Target, an EthD family reductase: MKGRAEPPKNGASVAKLVVLYTKPEDIEGFDEYYRQTHMPLARRIAGARWSLTRITGTPRGGEAPYFLMAQASFDSDEVMQSALMSPEMRETGKDAAQMVQRFGNQATMLLGSDLQ

Starting nanobody (numbered sequentially, not by an antibody scheme): QVQLQESGGGTVQPGGSLKLSCSAAPELTGFIFAMGWFRQAPGQEREFVAGIRANDGSTYYADSVKGRFTISRDNAMNAVYLQMNSVKAEDTAVYYCAASFFRGGVDSEEEYDYWGQGTQVTVSS

This is the structural model for those sequences.
Amino acid sequence: MKGRAEPPKNGASVAKLVVLYTKPEDIEGFDEYYRQTHMPLARRIAGARWSLTRITGTPRGGEAPYFLMAQASFDSDEVMQSALMSPEMRETGKDAAQMVQRFGNQATMLLGSDLQ
Amino acid sequence: QVQLQESGGGTVQPGGSLKLSCSAAPELTGFIFAMGWFRQAPGQEREFVAGIRANDGSTYYADSVKGRFTISRDNAMNAVYLQMNSVKAEDTAVYYCAASFFRGGVDSEEEYDYWGQGTQVTVSS
Repeated sequence: MKGRAEPPKNGASVAKLVVLYTKPEDIEGFDEYYRQTHMPLARRIAGARWSLTRITGTPRGGEAPYFLMAQASFDSDEVMQSALMSPEMRETGKDAAQMVQRFGNQATMLLGSDLQ
Repeated sequence: QVQLQESGGGTVQPGGSLKLSCSAAPELTGFIFAMGWFRQAPGQEREFVAGIRANDGSTYYADSVKGRFTISRDNAMNAVYLQMNSVKAEDTAVYYCAASFFRGGVDSEEEYDYWGQGTQVTVSS
């Protein structure tokens, strides 16, 4: 890694933190809390680029097992691992745990890297 | 409210055994990197006893308990246990369960985010 802007080249893949939330009982309350309280904390995590996706269903129909997917992208696994150790990640994780306890849903956290 | 619940404390004779249990609410399963036990005797600083990492089950012990205490976990129940064998008078303390969301060391109070209320262990003849 030589520069600050490192497009995909030999050696470095974009790393991902993926958080999948199940459906809460109080959708409006959850969405307001997530927008007003949770995401401001998450945006403080250095190096994280966030993408939020509402899960709307499955191709077969029926209820999807998830409600919200939050993805943080990092320029490399090293950057992501540093972010996972940060005070900002700790604060965000504690808020996520309190949030799902308050709204009666669950979160699954996954680590990955982009293929290509 | 995020809570850790300890159980299993009580009175035990020197050389005896006791098993402590700690569980976390099921919604915390995806957030916990490590769980551990600390203890505090009257007038002393709280000290590390044992810890276990969620990802690979690696275990860590304070020198004072190595070979006598065993930490273990039940991933399905989001629980951790401390088997205390060959107990000594100096093991008398309030034992606290703790959980961490961070990757990092497991033997320092500052690495842990949530704490139980504590359970008393008394070693007496």

All structures and binding changes here are computed predictions, unconfirmed by measurement.

## Mutant 1

What does R53W/R103G/E111S do to the starting nanobody, our first template?

Prediction: It scores about level, so the template stays. In CDR3, G103 gives up arginine's hydrogen bond to target Q81 and packing against target M85, while S111 gains a backbone hydrogen bond to target R90. Binder F102 shifts from target S86 and R90 to M89 and M109. Gains and losses may cancel; CDR2 position 53 makes no lasting contact either way.

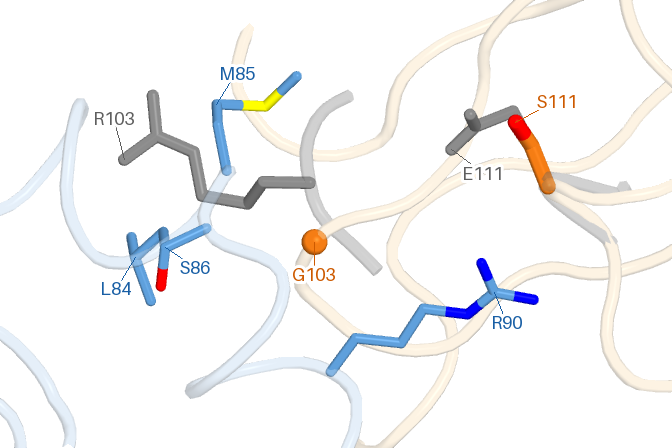
R103G/E111S near target L84, M85, S86 and R90, with the old binder overlaid on the new pose (old side chains gray, new orange, target blue). Only one of the repeated predictions is pictured each time, with dashes for its possible hydrogen bonds; the discussion ignores those that don't recur across predictions.

## Mutant 2

How does F31D/Y112P fare?

Prediction: The modelled interface deteriorates, and the mutant cannot be placed reliably. In the template, CDR1's F31 rests against target A96, A97, V100, A107 and M109, a nonpolar patch ill suited to charged aspartate. Proline might also disturb binder Y112's backbone hydrogen bond to target R90.

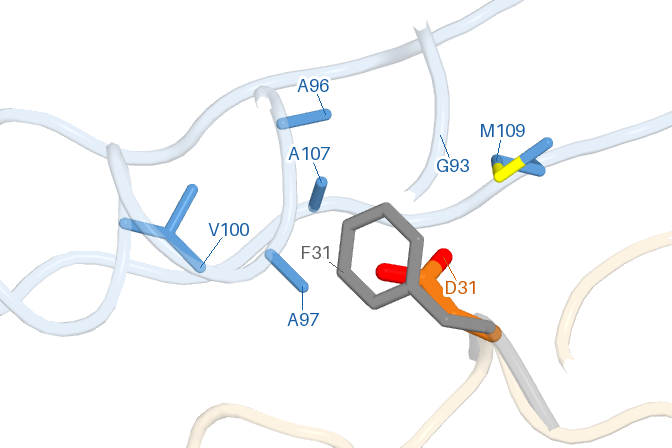
F31D overlaid on the template's pose, with target A96, A97, V100, A107 and M109.

## Mutant 3

What follows from G30L/Y112F/Y114H?

Prediction: It scores below the template, with no dependable binding geometry. Leucine adds bulk where binder G30 grazes target A107 and M109, and histidine may lose binder Y114's hydrogen bond to the target K94 backbone. Binder Y112 bonds through its backbone, which phenylalanine retains. No single swap can be blamed.

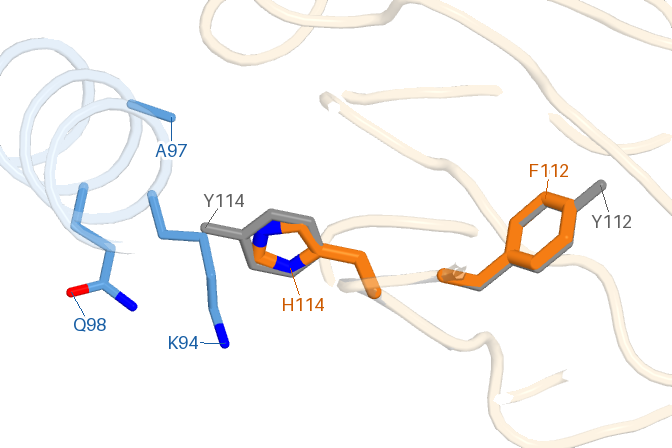
Y112F/Y114H overlaid on the template's pose, with target K94, A97 and Q98.

## Mutant 4

Does G30A make a difference?

Prediction: The modelled interface improves, and this mutant becomes the template. Like glycine, A30 in CDR1 only brushes target A107 and M109, and binder F102 loses its packing against target S86. The contacts do not explain the gain; alanine may steady the loop.

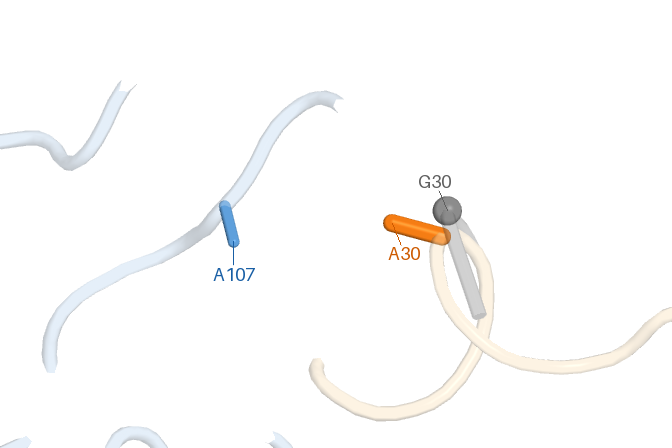
G30A beside target A107.

## Mutant 5

What happens with F31L?

Prediction: This swap is expected to weaken binding greatly. The mutant finds no convincing placement, whereas binder F31 covered the target's nonpolar patch from helix residue A96 to strand residue M109. Leucine is hydrophobic too, so the size and flat shape of the ring probably matter.

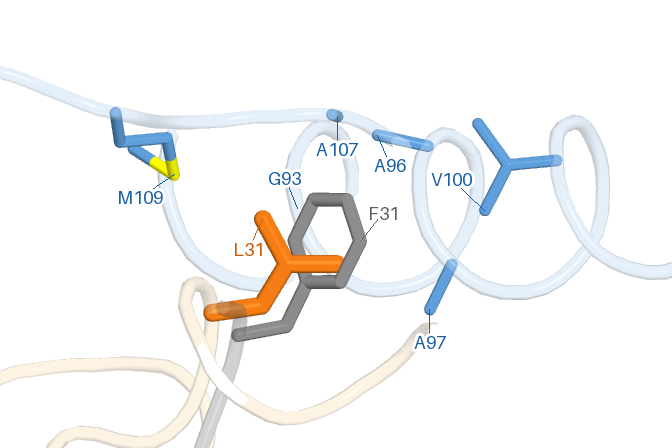
F31L among target G93, A96, A97, V100, A107 and M109.

## Mutant 6

How does E111D compare with the template?

Prediction: It scores about the same and is not kept. The CDR3 side chain shortens but stays negative, and both versions touch target R90 only lightly.

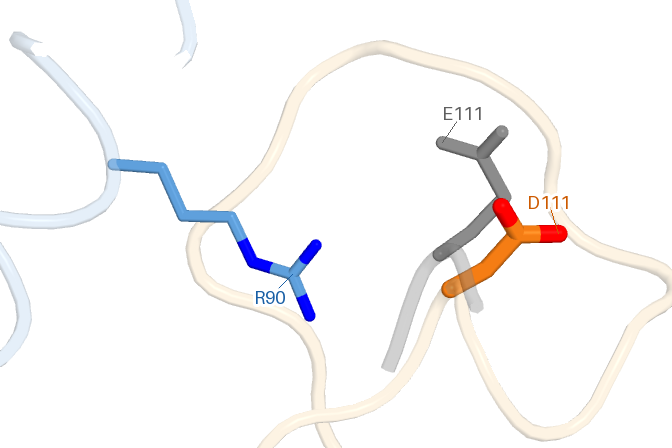
E111D beside target R90.

## Mutant 7

What is the effect of E27L/F31W/E111V?

Prediction: The modelled interface deteriorates sharply, leaving the docking uncertain. Leucine cannot reproduce a side-chain hydrogen bond from CDR1's E27 to target Q101, and tryptophan may be too large for the patch under binder F31. Valine also removes a negative charge near target R90. Their separate effects are unknown.

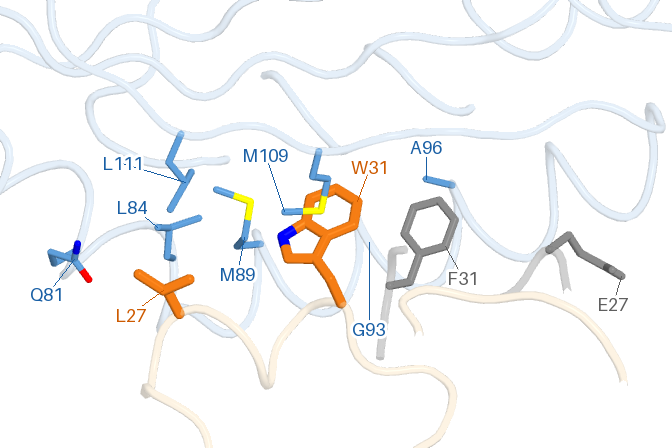
E27L/F31W with target Q81, L84, M89, G93, A96, M109 and L111.

## Mutant 8

Where does L28A/Y114H land?

Prediction: It scores far below the template and has no trustworthy pose. Binder L28 in CDR1 lay against target Q101, which alanine may be too short to reach. Binder Y114 only skimmed target K94, A97 and Q98 in this template, though histidine could still contribute to the loss.

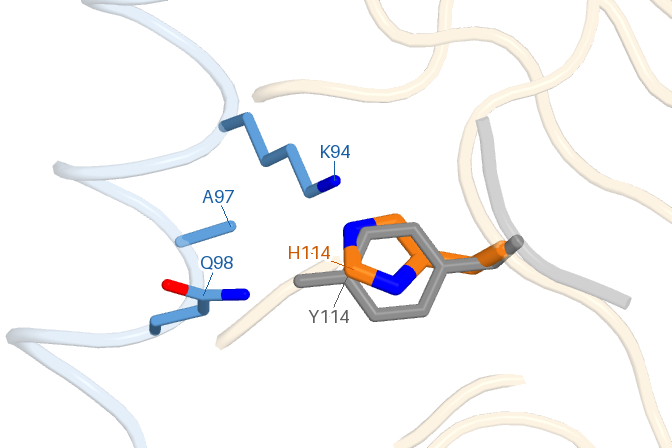
Y114H near target K94, A97 and Q98.

## Mutant 9

What comes of F31H/R103A/G104S?

Prediction: The trio is predicted to be very harmful, and no clear binding mode emerges. Histidine puts a smaller, polar ring where binder F31 met nonpolar surface. Alanine cannot keep binder R103's hydrogen bond to target Q81, and serine enlarges binder G104 beside target M85. Any of these could contribute.

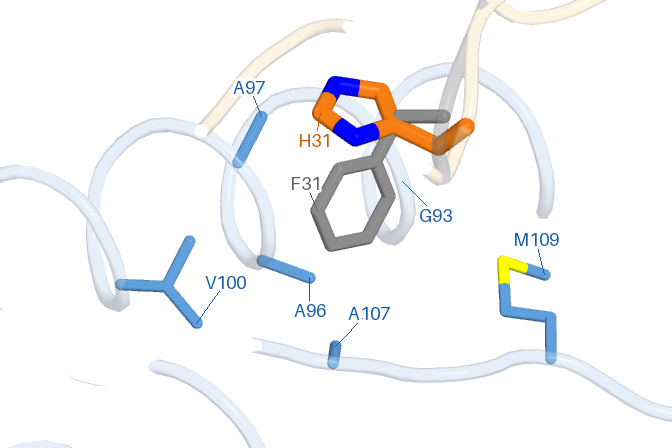
F31H overlaid on the template's pose, with target A96, A97, V100, A107 and M109.

## Mutant 10

How does the interface respond to R103F?

Prediction: The swap is predicted to be harmless, but the template stays. Binder position 103 exchanges its hydrogen bond to target Q81 for packing against the hydrophobic target helix residues L84 and M85, apparently an even trade.

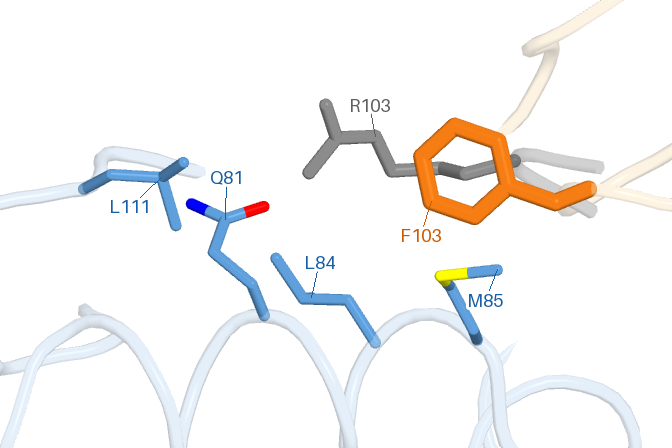
R103F with target Q81, L84, M85 and L111.

## Mutant 11

What does F101Q/G104N/E111Q change?

Prediction: It is expected to weaken binding severely, and its position on the target is unresolved. F101 in CDR3 leaned on target K94 and A97, packing that polar glutamine may not replace. Binder G104 and E111 made only glancing contacts with target M85 and R90 respectively, but their flexibility and charge could also matter.

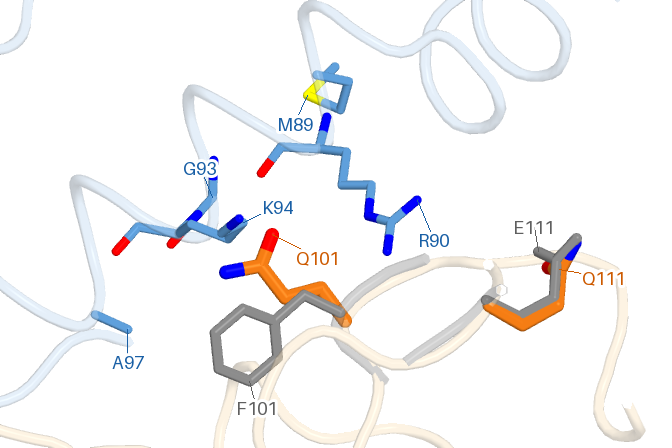
F101Q/E111Q overlaid on the template's pose, with target M89, R90, G93, K94 and A97.

## Mutant 12

How does F102L/R103Y/E111D perform?

Prediction: It scores above the template and replaces it. Binder Y103 keeps the hydrogen bond to target Q81 and adds packing against target L84 and M85, as suits a ring bearing a hydroxyl. Binder L102 retains packing with target R90 but not M85, while D111 gains a backbone hydrogen bond to that arginine. Binder A30 and F101 also settle against target A107 and G93 respectively. E111D alone was neutral, so the gain seems to need at least one of the other swaps.

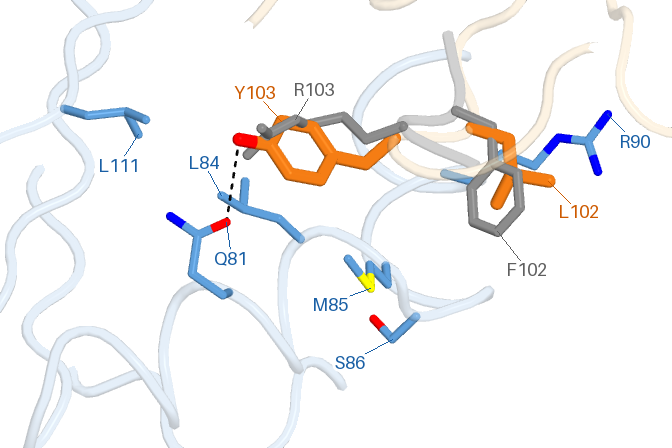
F102L/R103Y with target Q81, L84, M85, S86 and R90.

## Mutant 13

What about N55F/V106P?

Prediction: The pair is predicted to be helpful and joins the template. Neither CDR2 position 55 nor CDR3 position 106 touches the target consistently, before or after. Elsewhere, binder D111 gains a salt bridge to target R90, and binder A30 loses its packing against target A107. An indirect effect on loop shape is plausible.

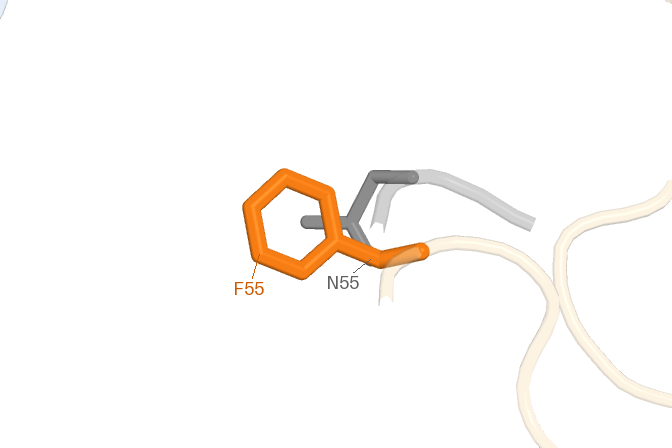
N55F, with no target residue near enough to draw.

## Mutant 14

What results from Y112R/Y114D?

Prediction: The mutant scores far below the template and cannot be docked with confidence. Binder Y112 had only marginal contact with target R90, as did Y114 with target K94, A97 and Q98, so lost contacts explain little. The new arginine might repel target R90, or either swap might unsettle CDR3.

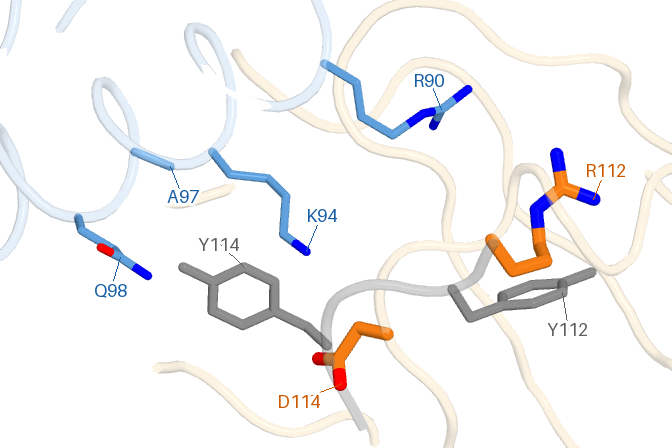
Y112R/Y114D near target R90, K94, A97 and Q98.

## Mutant 15

Does A34G/G105P alter the interface?

Prediction: Modelled binding is essentially unchanged, and the template stays. Neither binder position holds a target contact before or after. Binder F33 gains packing against target M109, perhaps offsetting the loss of binder Y103's hydrogen bond to target Q81 and binder D111's salt bridge to target R90.

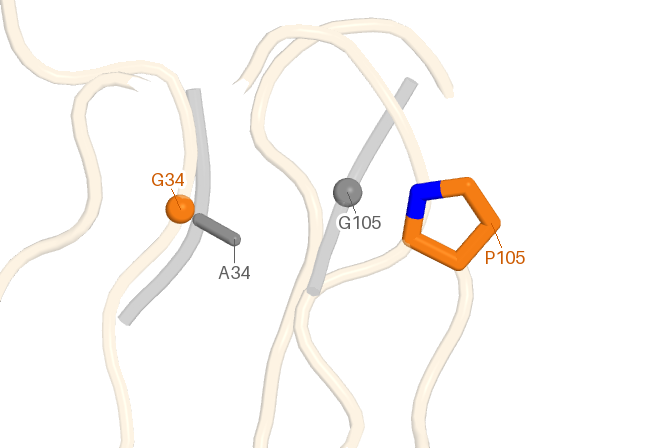
A34G/G105P, with no target residue near enough to draw.

## Mutant 16

How does E27Q/Y114L turn out?

Prediction: It is predicted to strengthen binding, and both swaps are kept. Binder E27 packed against and hydrogen-bonded to target Q101. Q27 instead bonds to the backbone of target V100 and N105 and packs against target V100, Q101 and Q106. Unlike glutamate, glutamine can donate hydrogen bonds to backbone carbonyls, which may explain the gain, although neither swap was tried alone. Binder L114 makes no lasting contact, and binder F101 loses its packing against target G93.

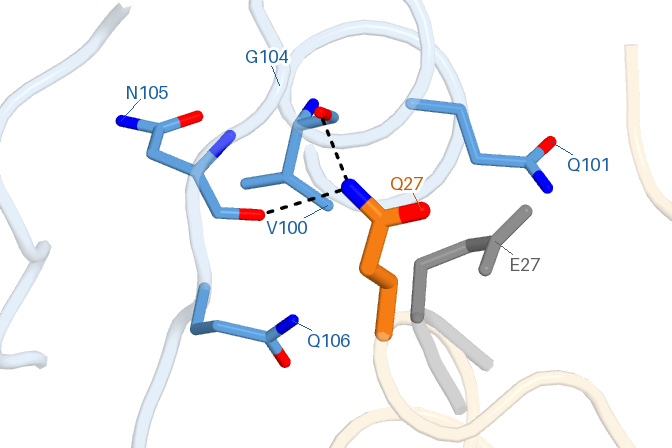
E27Q with target V100, Q101, G104, N105 and Q106.

## What this target wants

The best design carries E27Q/G30A/N55F/F102L/R103Y/V106P/E111D/Y114L. It scores far above the start, with a confidently predicted interface.

Final sequence: QVQLQESGGGTVQPGGSLKLSCSAAPQLTAFIFAMGWFRQAPGQEREFVAGIRAFDGSTYYADSVKGRFTISRDNAMNAVYLQMNSVKAEDTAVYYCAASFLYGGPDSEEDYDLWGQGTQVTVSS

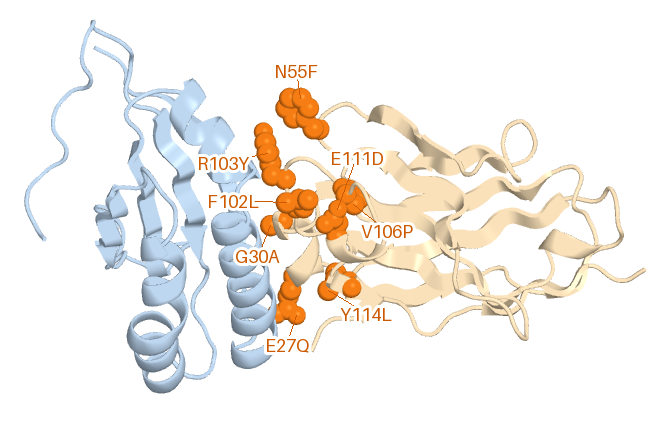
The final complex, with the target pale blue, the binder pale orange and side chains changed from the start as orange spheres.

In CDR1, the predictions favor phenylalanine at 31, covering target G93, A96, A97, A107 and M109. Around it, the best design has a small alanine at 30, leucine at 28 against target A97 and Q101, and an amide at 27 that reaches the target backbone.

In CDR3, they favor an aromatic F101 against target K94 and A97, and a tyrosine at 103 offering both a hydrogen bond to target Q81 and packing against target L84. Target R90 is a hub: binder L102 lies against it, the backbones of binder E110 and D111 hydrogen-bond to it, and the acidic D111 and D113 form salt bridges with it. Swaps outside the contact surface can help too, as N55F/V106P suggests.

The predictions argue most directly against replacing binder F31, since every mutant that did so scored lower, even with leucine as the only swap. Evidence from combined swaps also discourages trimming binder L28, making F101 polar, replacing Y112, or putting histidine or aspartate at 114.